# Nanobody mutations against a BTB domain-containing protein

The target was a BTB domain-containing protein from Diversisporales.

Target sequence: MSSRNNRYFSDSDDSLSDSSESNNSFDRAFTYFNSIPSTYAIRTLHDMGDQYYQDRRTAYAELQIEGLYDNSGKLQSFYVHREYLVSQSEYFNKIFNDVGSENSLIKISIPSPDTFEPLLEYLYTGNGDKWYDSLSVDNYTGAYENIVFFGLGKDVMNIWMDFYNSTVDSVNSNA

Starting nanobody, numbered sequentially: EVQLVESGGGLVQAGGSLRLSCVASGITYFYLYMAWYRQPPGNERDWVATIKFFSTDYADSVKGRFTVSRDNAKNTLYLQMNSLEPEDTATYYCWDRFEDIWGQGTLVTVSS

Folding the sequences together gives this model.
């Protein structure tokens, strides 16, 4: 059980901001699934996602998010699979190519720790209604920042925009 | 059909100003993450400015002179270019991140 790689990877000094997220990284993330259509690959992953979500026995790595703690005050652990993350996230595609395929402990800082878990579950299950329901007037800004930070696709941003238009903008545009 | 169309380019004297427009059609995420790039004659495409839902950012070479903005009612992204220099001569492109599409470009020529 305890043969895990305990190396830490911190991405706190990462300038993967707007200027460094140039065309090459974005293009590579989507073209690596050229041998199968990317929508079919992601749909297949989502169909199996409930089986693998947080399954420690099959997980490729252990992920911890700075600022997100369990009930005992320790960093909360997420047990994650390369296939689910690299196929849908430019950010994870980059860092998992750097770490390799062994069991690893990876710690990262992100714009909105509080909105991470529902987004991670969506990457596994494709359950857009559940992720939409996790959005609120208090957290939607942070959720947007995480979508951008992880380099996620338009399906995720569409759901965010639907929330904004129905909940935030409809209140503001009743004038 | 998803489409971006730039306009507003032209010939201008150094020190002058131009405003470029990028009109989007068929894009449901228009306002979420867009950018301006430019390609000087015979060179690679360079990043100019980014507009996100809650923030903007600029290349050091244009900071303080260029301003990106948008008009959501018109589905239009703008680039206001002030204090133009001959080195700003390029074809300017808008780009939408989530559709991963480019406009056809609009040529800006800054003469001394």
């Amino acid at each position: 059980m305890s043969s895990r790689n305990n190396r830490y990877f911190s991405d706190s000094d990462d300038s993967l901001s707007d200027s460094s997220e140039s065309n090459n990284s974005f293009d590579r993330a989507f073209t690596y699934f050229n041998s199968i259509p990317s929508t079919y690959a992601i749909r297949t992953l989502h169909d199996m996602g409930d089986q693998y979500y947080q399954d420690r026995r099959t997980a490729y790595a252990e992920l911890q998010i700075e600022g997100l703690y369990d009930n005992s005050g320790k960093l909360q652990s997420f047990y994650v699979h390369r296939e689910y993350l690299v196929s849908q996230s430019e950010y994870f595609n980059k860092i998992f190519n750097d770490v390799g395929s062994e069991n690893s402990l990876i710690k990262i800082s992100i714009p909105s720790p509080d909105t991470f878990e529902p987004l991670l579950e969506y990457l596994y299950t494709g359950n857009g209604d559940k992720w939409y329901d996790s959005l609120s007037v208090d957290n939607y800004t942070g959720a947007y920042e995480n979508i951008v930070f992880f380099g996620l696709g338009k399906d995720v941003m569409n759901i965010w925009m639907d929330f904004y238009n129905s909940t935030v903008d409809s209140v503001n545009s009743n004038a | 059909e998803v489409q971006l169309v730039e306009s507003g380019g032209g010939l201008v004297q150094a020190g002058g100003s131009l405003r470029l427009s990028c009109v989007a059609s068929g894009i449901t995420y228009f306002y979420l993450y867009m950018a301006w790039y430019r390609q000087p004659p015979g060179n690679e495409r360079d990043w100019v400015a980014t507009i996100k839902f809650f923030s903007t950012d600029y290349a050091d070479s244009v900071k303080g002179r260029f301003t990106v903005s948008r008009d959501n009612a018109k589905n239009t992204l703008y680039l206001q270019m002030n204090s133009l220099e001959p080195e700003d001569t390029a074809t300017y492109y808008c780009w939408d991140r989530f559709e991963d599409i480019w406009g056809q470009g609009t040529l800006v020529t800054v003469s001394s």

All structures were modeled, and every effect on binding is a prediction rather than a measurement.

## Glycine in place of Lys52, glutamate in place of Ser55

Nanobody Lys52 grazed target Tyr144, Glu145 and Val148, and Ser55 had no stable contact. The step was predicted to be beneficial, and the variant became the parent. In a shifted pose, Glu55 packed against and hydrogen-bonded to target Tyr144, while nanobody Leu32 lost its backbone bond to that tyrosine. Nanobody Arg97 gained a hydrogen bond to the target's Gly151 backbone. Glycine may have made room for this arrangement.

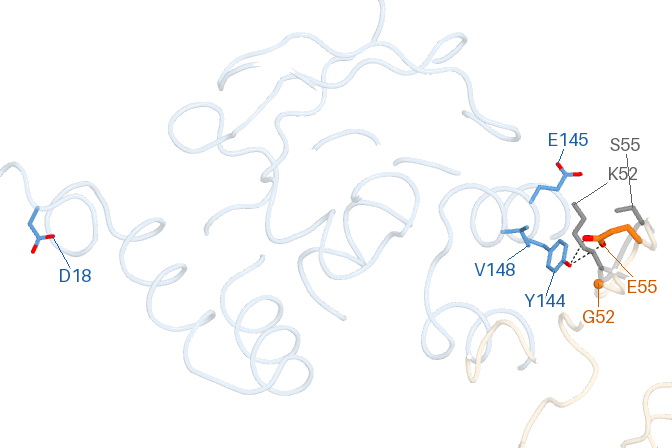
Glycine and glutamate (orange) in place of Lys52 and Ser55 (gray), with target Tyr144, Glu145 and Val148 (blue). The close-ups each come from a single predicted structure, whose polar contacts are dashed; the text goes by what most predictions agree on, which may be fewer bonds.

## Lysine in place of Tyr29, leucine in place of Tyr31, arginine in place of Gly52

Both tyrosines touched target Met161, and Tyr29 also contacted Asn158 and hydrogen-bonded to Asp162; Gly52 brushed target Tyr144. Predicted binding was much weaker, so the parent was kept. No reliable pose emerged to show why.

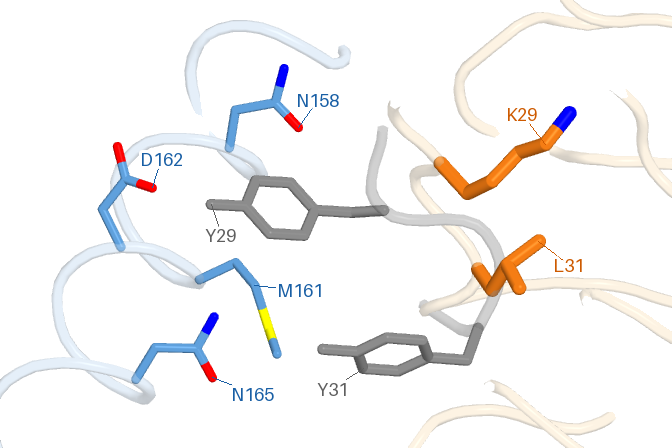
Lysine and leucine in place of Tyr29 and Tyr31, overlaid on the parent's pose near target Met161 and Asp162.

## Leucine in place of Tyr33, arginine in place of Gly52

Tyr33 rested on target Val148, and Gly52 lay just within reach of Tyr144. The variant came out behind in the prediction and was dropped. Leu33 retained the contact and Arg52 formed a salt bridge with target Glu145, but the pose moved. Nanobody Glu55 left Tyr144 and sat near the like-charged Glu145, which may have outweighed the new bridge.

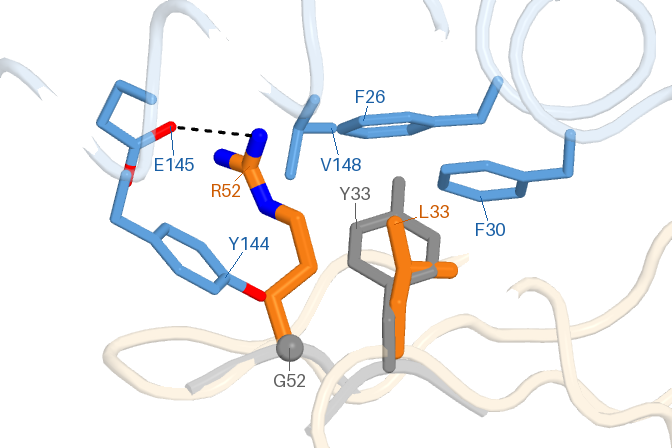
Leucine and arginine in place of Tyr33 and Gly52, with the parent overlaid, near target Tyr144, Glu145 and Val148.

## Phenylalanine in place of Tyr29, tyrosine in place of Phe54

Tyr29 engaged target Asn158, Met161 and Asp162, while Phe54 lay against target Tyr140, Thr141, Tyr144 and Trp160. Predicted affinity was lower, and the parent stood. Lacking the hydroxyl, Phe29 lost the Asp162 hydrogen bond and only skimmed Met161; Tyr54 lost contact with Tyr140. Either loss could have mattered.

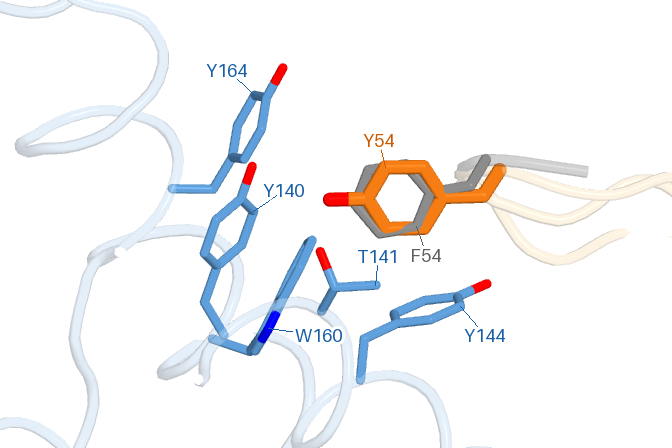
Tyrosine in place of Phe54, with target Tyr140, Thr141, Tyr144 and Trp160.

## Proline in place of Tyr31 and Phe53, glycine in place of Glu55

Tyr31 touched target Met161, and Phe53 nestled among target Tyr144, Trp160, Met161 and Tyr164. Glu55 and the Phe53 backbone both hydrogen-bonded to Tyr144. The mutations were predicted to diminish binding sharply and were discarded. The nanobody could not be placed reliably, perhaps because the prolines removed aromatic surface and distorted two loops.

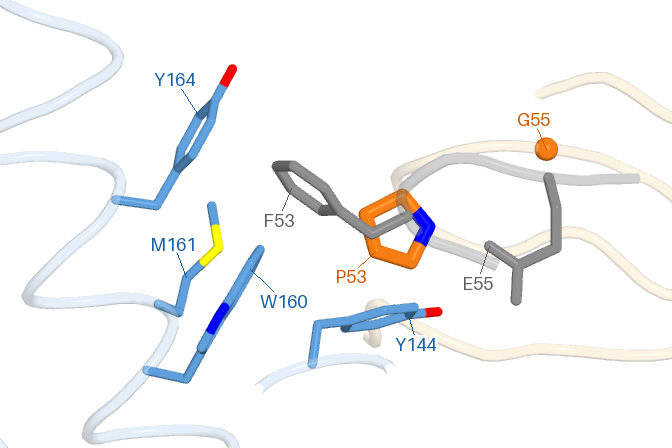
Proline and glycine in place of Phe53 and Glu55, overlaid on the parent's pose near target Tyr144 and Trp160.

## Serine in place of Phe30, tyrosine in place of Phe98

Phe30 made no lasting contact, whereas Phe98 touched target Ile147, Gly153, Lys154 and Met157. Predicted binding was stronger, and both mutations were carried forward. The pose adjusted, and Tyr98 kept all those contacts except Ile147. No new interaction explained the gain.

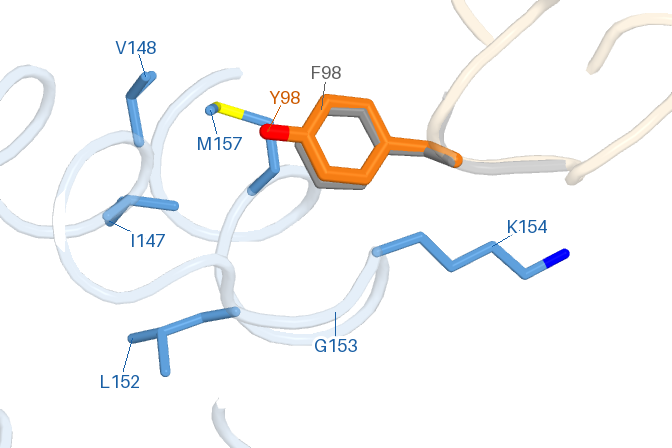
Tyrosine in place of Phe98, with the parent overlaid, near target Gly153, Lys154 and Met157.

## Leucine in place of Tyr29, tyrosine in place of Phe53, phenylalanine in place of Tyr98

Tyr29 bonded to target Asp162, Phe53 occupied the patch around target Trp160, and Tyr98 covered target Gly153, Lys154 and Met157. This step was predicted to be strongly deleterious and was not retained. Its pose was uncertain; losing the Tyr29 hydroxyl or adding one to the hydrophobic patch may have contributed.

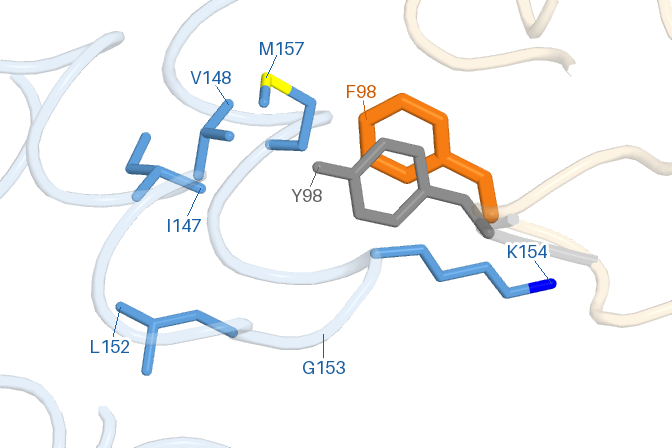
Phenylalanine in place of Tyr98, overlaid on the parent's pose near target Lys154 and Met157.

## Valine in place of Leu32, alanine in place of Tyr98

Leu32 contacted target Met157 and Met161, and Tyr98 spanned target Gly153, Lys154 and Met157. Predicted affinity was far lower, leaving the parent unchanged. Val32 still reached both methionines, but Ala98 reached only Lys154, and in the altered pose nanobody Phe54 lost target Thr141. The missing ring was the likelier cause.

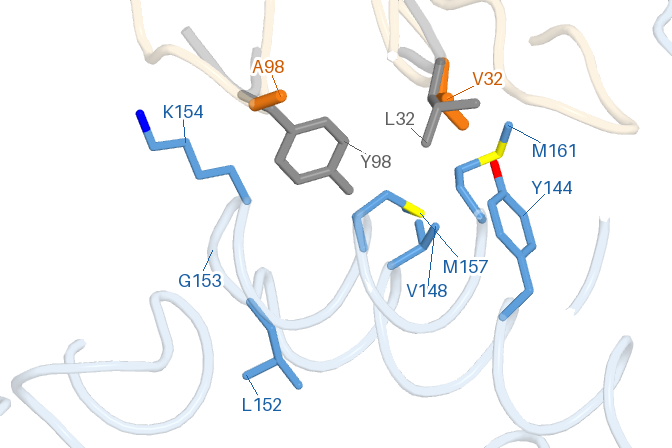
Valine and alanine in place of Leu32 and Tyr98, with target Lys154, Met157 and Met161.

## Isoleucine in place of Tyr29, lysine in place of Arg97, tryptophan in place of Asp100

Tyr29 contacted target Asn158, Met161 and Asp162, while Asp100 had no regular partner. Arg97 formed a salt bridge with target Glu90 and hydrogen bonds to the Gly151 and Leu152 backbone. The variant came out far behind in the prediction and was set aside. The pose changed, with neither Ile29 nor Trp100 holding a contact. Lys97 kept only the salt bridge, suggesting that charge alone could not reproduce arginine's hydrogen bonding.

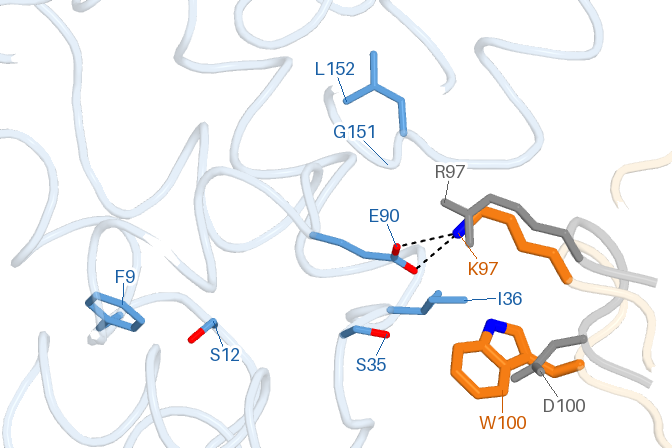
Lysine and tryptophan in place of Arg97 and Asp100, with target Glu90, Gly151 and Leu152.

## Glutamate in place of Tyr29, serine in place of Arg97

Tyr29 and Arg97 engaged the target's acidic Asp162 and Glu90, respectively. With predicted binding much weaker, the pair was rejected. No dependable pose was found, but glutamate could have repelled Asp162, and serine could not form a salt bridge.

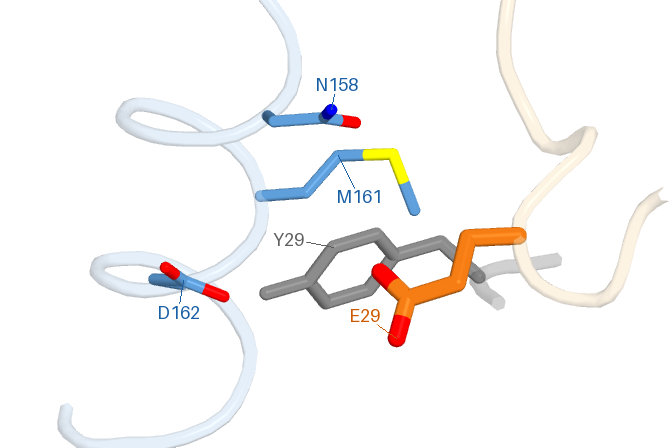
Glutamate in place of Tyr29, with target Asn158, Met161 and Asp162.

## Phenylalanine in place of Tyr33, methionine in place of Phe53, asparagine in place of Tyr98

Tyr33 touched target Val148, Phe53 the patch around target Trp160, and Tyr98 target Gly153, Lys154 and Met157. The step was predicted to diminish binding greatly, and the parent remained. Phe33 kept Val148, Met53 lost target Met161, and Asn98 traded Gly153 for a hydrogen bond to target Asn158. The nanobody moved: its Glu55 left target Tyr144, and its Arg97 exchanged target Glu90 for the Ile147 backbone. The new bonds apparently did not offset these losses.

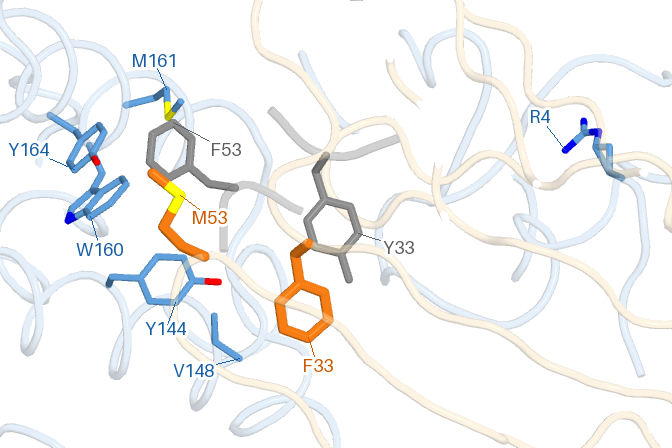
Phenylalanine and methionine in place of Tyr33 and Phe53, with target Val148, Trp160 and Met161.

## Proline in place of Phe53, phenylalanine in place of Tyr98

Phe53 sat against target Tyr144, Trp160, Met161 and Tyr164, and Tyr98 against target Gly153, Lys154 and Met157. Predicted affinity was much lower, and neither mutation was kept. The pose was unresolved. Because earlier parents had accommodated Phe98, proline, which lacks both an aromatic ring and a backbone NH, was the more probable cause.

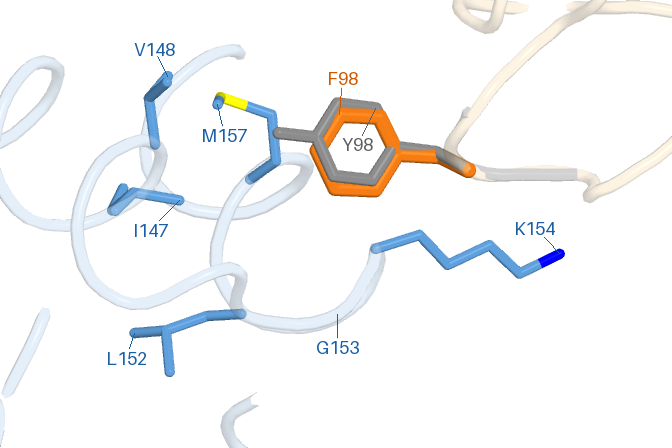
Phenylalanine in place of Tyr98, overlaid on the parent's pose near target Gly153, Lys154 and Met157.

## Leucine in place of Tyr31, valine in place of Leu32, proline in place of Asp100

In this parent, only Leu32 of the three consistently touched the target, at Met157 and Met161. The combination was predicted to boost binding and became the parent. Val32 preserved both contacts, while nanobody Arg97 lost its packing against target Gly151. The contacts did not account for the improvement.

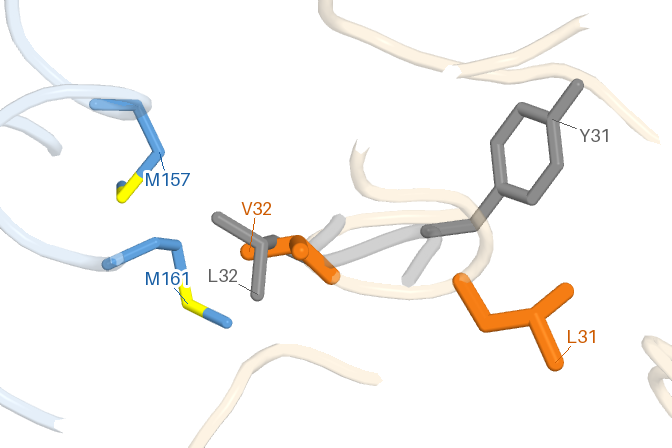
Leucine and valine in place of Tyr31 and Leu32, with target Met157 and Met161.

## Alanine in place of Val32, proline in place of Phe53, lysine in place of Arg97

Val32 touched those methionines, Phe53 the adjoining aromatic patch, and Arg97 target Glu90, Gly151 and Leu152. Predicted to be strongly deleterious, the step was not adopted. Ala32 held its contacts, but Pro53 retained only packing against target Tyr144 and Trp160, and Lys97 disengaged. Nanobody Phe54 gained target Tyr164, while nanobody Tyr29 lost target Met161 and Asp162, and nanobody Tyr33 lost target Val148. This widespread loosening probably explained the result.

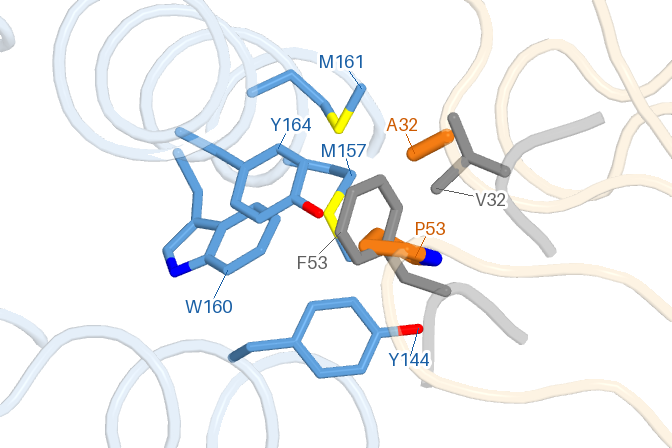
Alanine and proline in place of Val32 and Phe53, with target Tyr144, Trp160 and Met161.

## Asparagine in place of Phe54, leucine in place of Arg97

Phe54 touched target Tyr140, Thr141, Tyr144 and Trp160; Arg97 bonded to target Glu90, Gly151 and Leu152. Predicted binding was far weaker, so the parent stayed. Modeling gave no trustworthy pose, plausibly because an aromatic anchor and a charge were removed together.

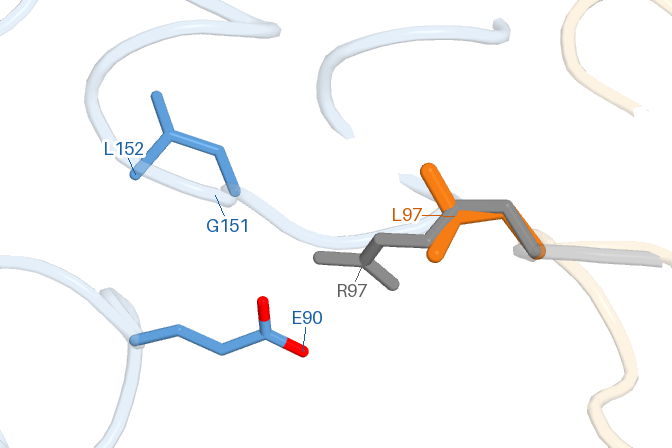
Leucine in place of Arg97, overlaid on the parent's pose near target Glu90, Gly151 and Leu152.

## Arginine in place of Tyr29, aspartate in place of Gly52

Tyr29 lay against target Asn158, Met161 and Asp162, and Gly52 grazed target Tyr144. The variant came out far behind in the prediction and was dropped. In a shifted pose, Arg29 merely brushed Asn158, without bridging to Asp162. Nanobody Asp52 and Val32 packed against Tyr144 while nanobody Glu55 lost it, hinting that a side chain at position 52 could displace Glu55.

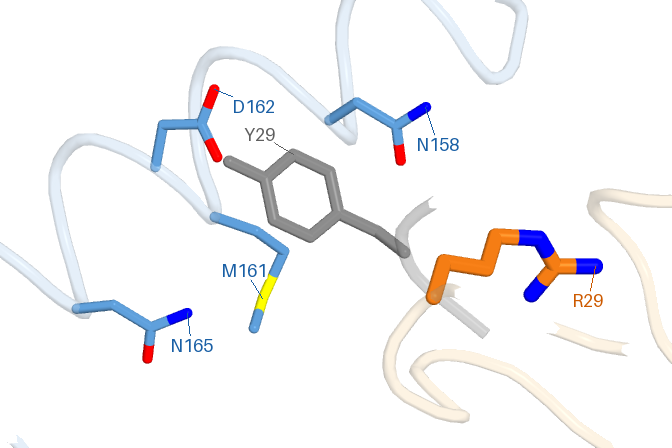
Arginine in place of Tyr29, with target Asn158, Met161 and Asp162.

## The resulting design and the target's preferences

The best design carried Ser30, Leu31, Val32, Gly52, Glu55, Tyr98 and Pro100. Its predicted affinity was much higher than the starting nanobody's, and its interface was modeled with confidence.

Final sequence: EVQLVESGGGLVQAGGSLRLSCVASGITYSLVYMAWYRQPPGNERDWVATIGFFETDYADSVKGRFTVSRDNAKNTLYLQMNSLEPEDTATYYCWDRYEPIWGQGTLVTVSS

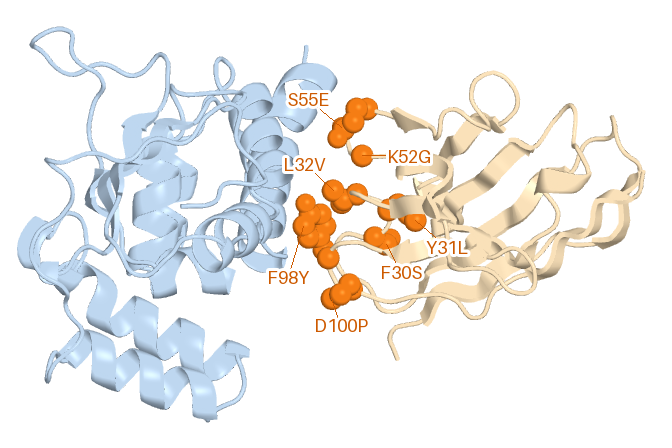
The final complex, with the target pale blue, the nanobody pale orange and mutated side chains as orange spheres.

The predictions favored nanobody Phe53 and Phe54 on the aromatic patch around target Tyr144 and Trp160, with Glu55 bonding to Tyr144 and a small Gly52 nearby. They also favored an aliphatic residue at position 32 against target Met157 and Met161, Tyr33 on target Val148, and an aromatic ring at position 98 over target Gly153, Lys154 and Met157. Polar links joined nanobody Tyr29, Arg97 and Glu99 to target Asp162, Glu90 and Lys154, respectively.

Because mutations always came in groups, individual effects remained inferences. Still, the predictions argued against replacing nanobody Tyr29, Phe53, Phe54 or Arg97, even conservatively, and against a small residue at position 98 or a charged one at position 52.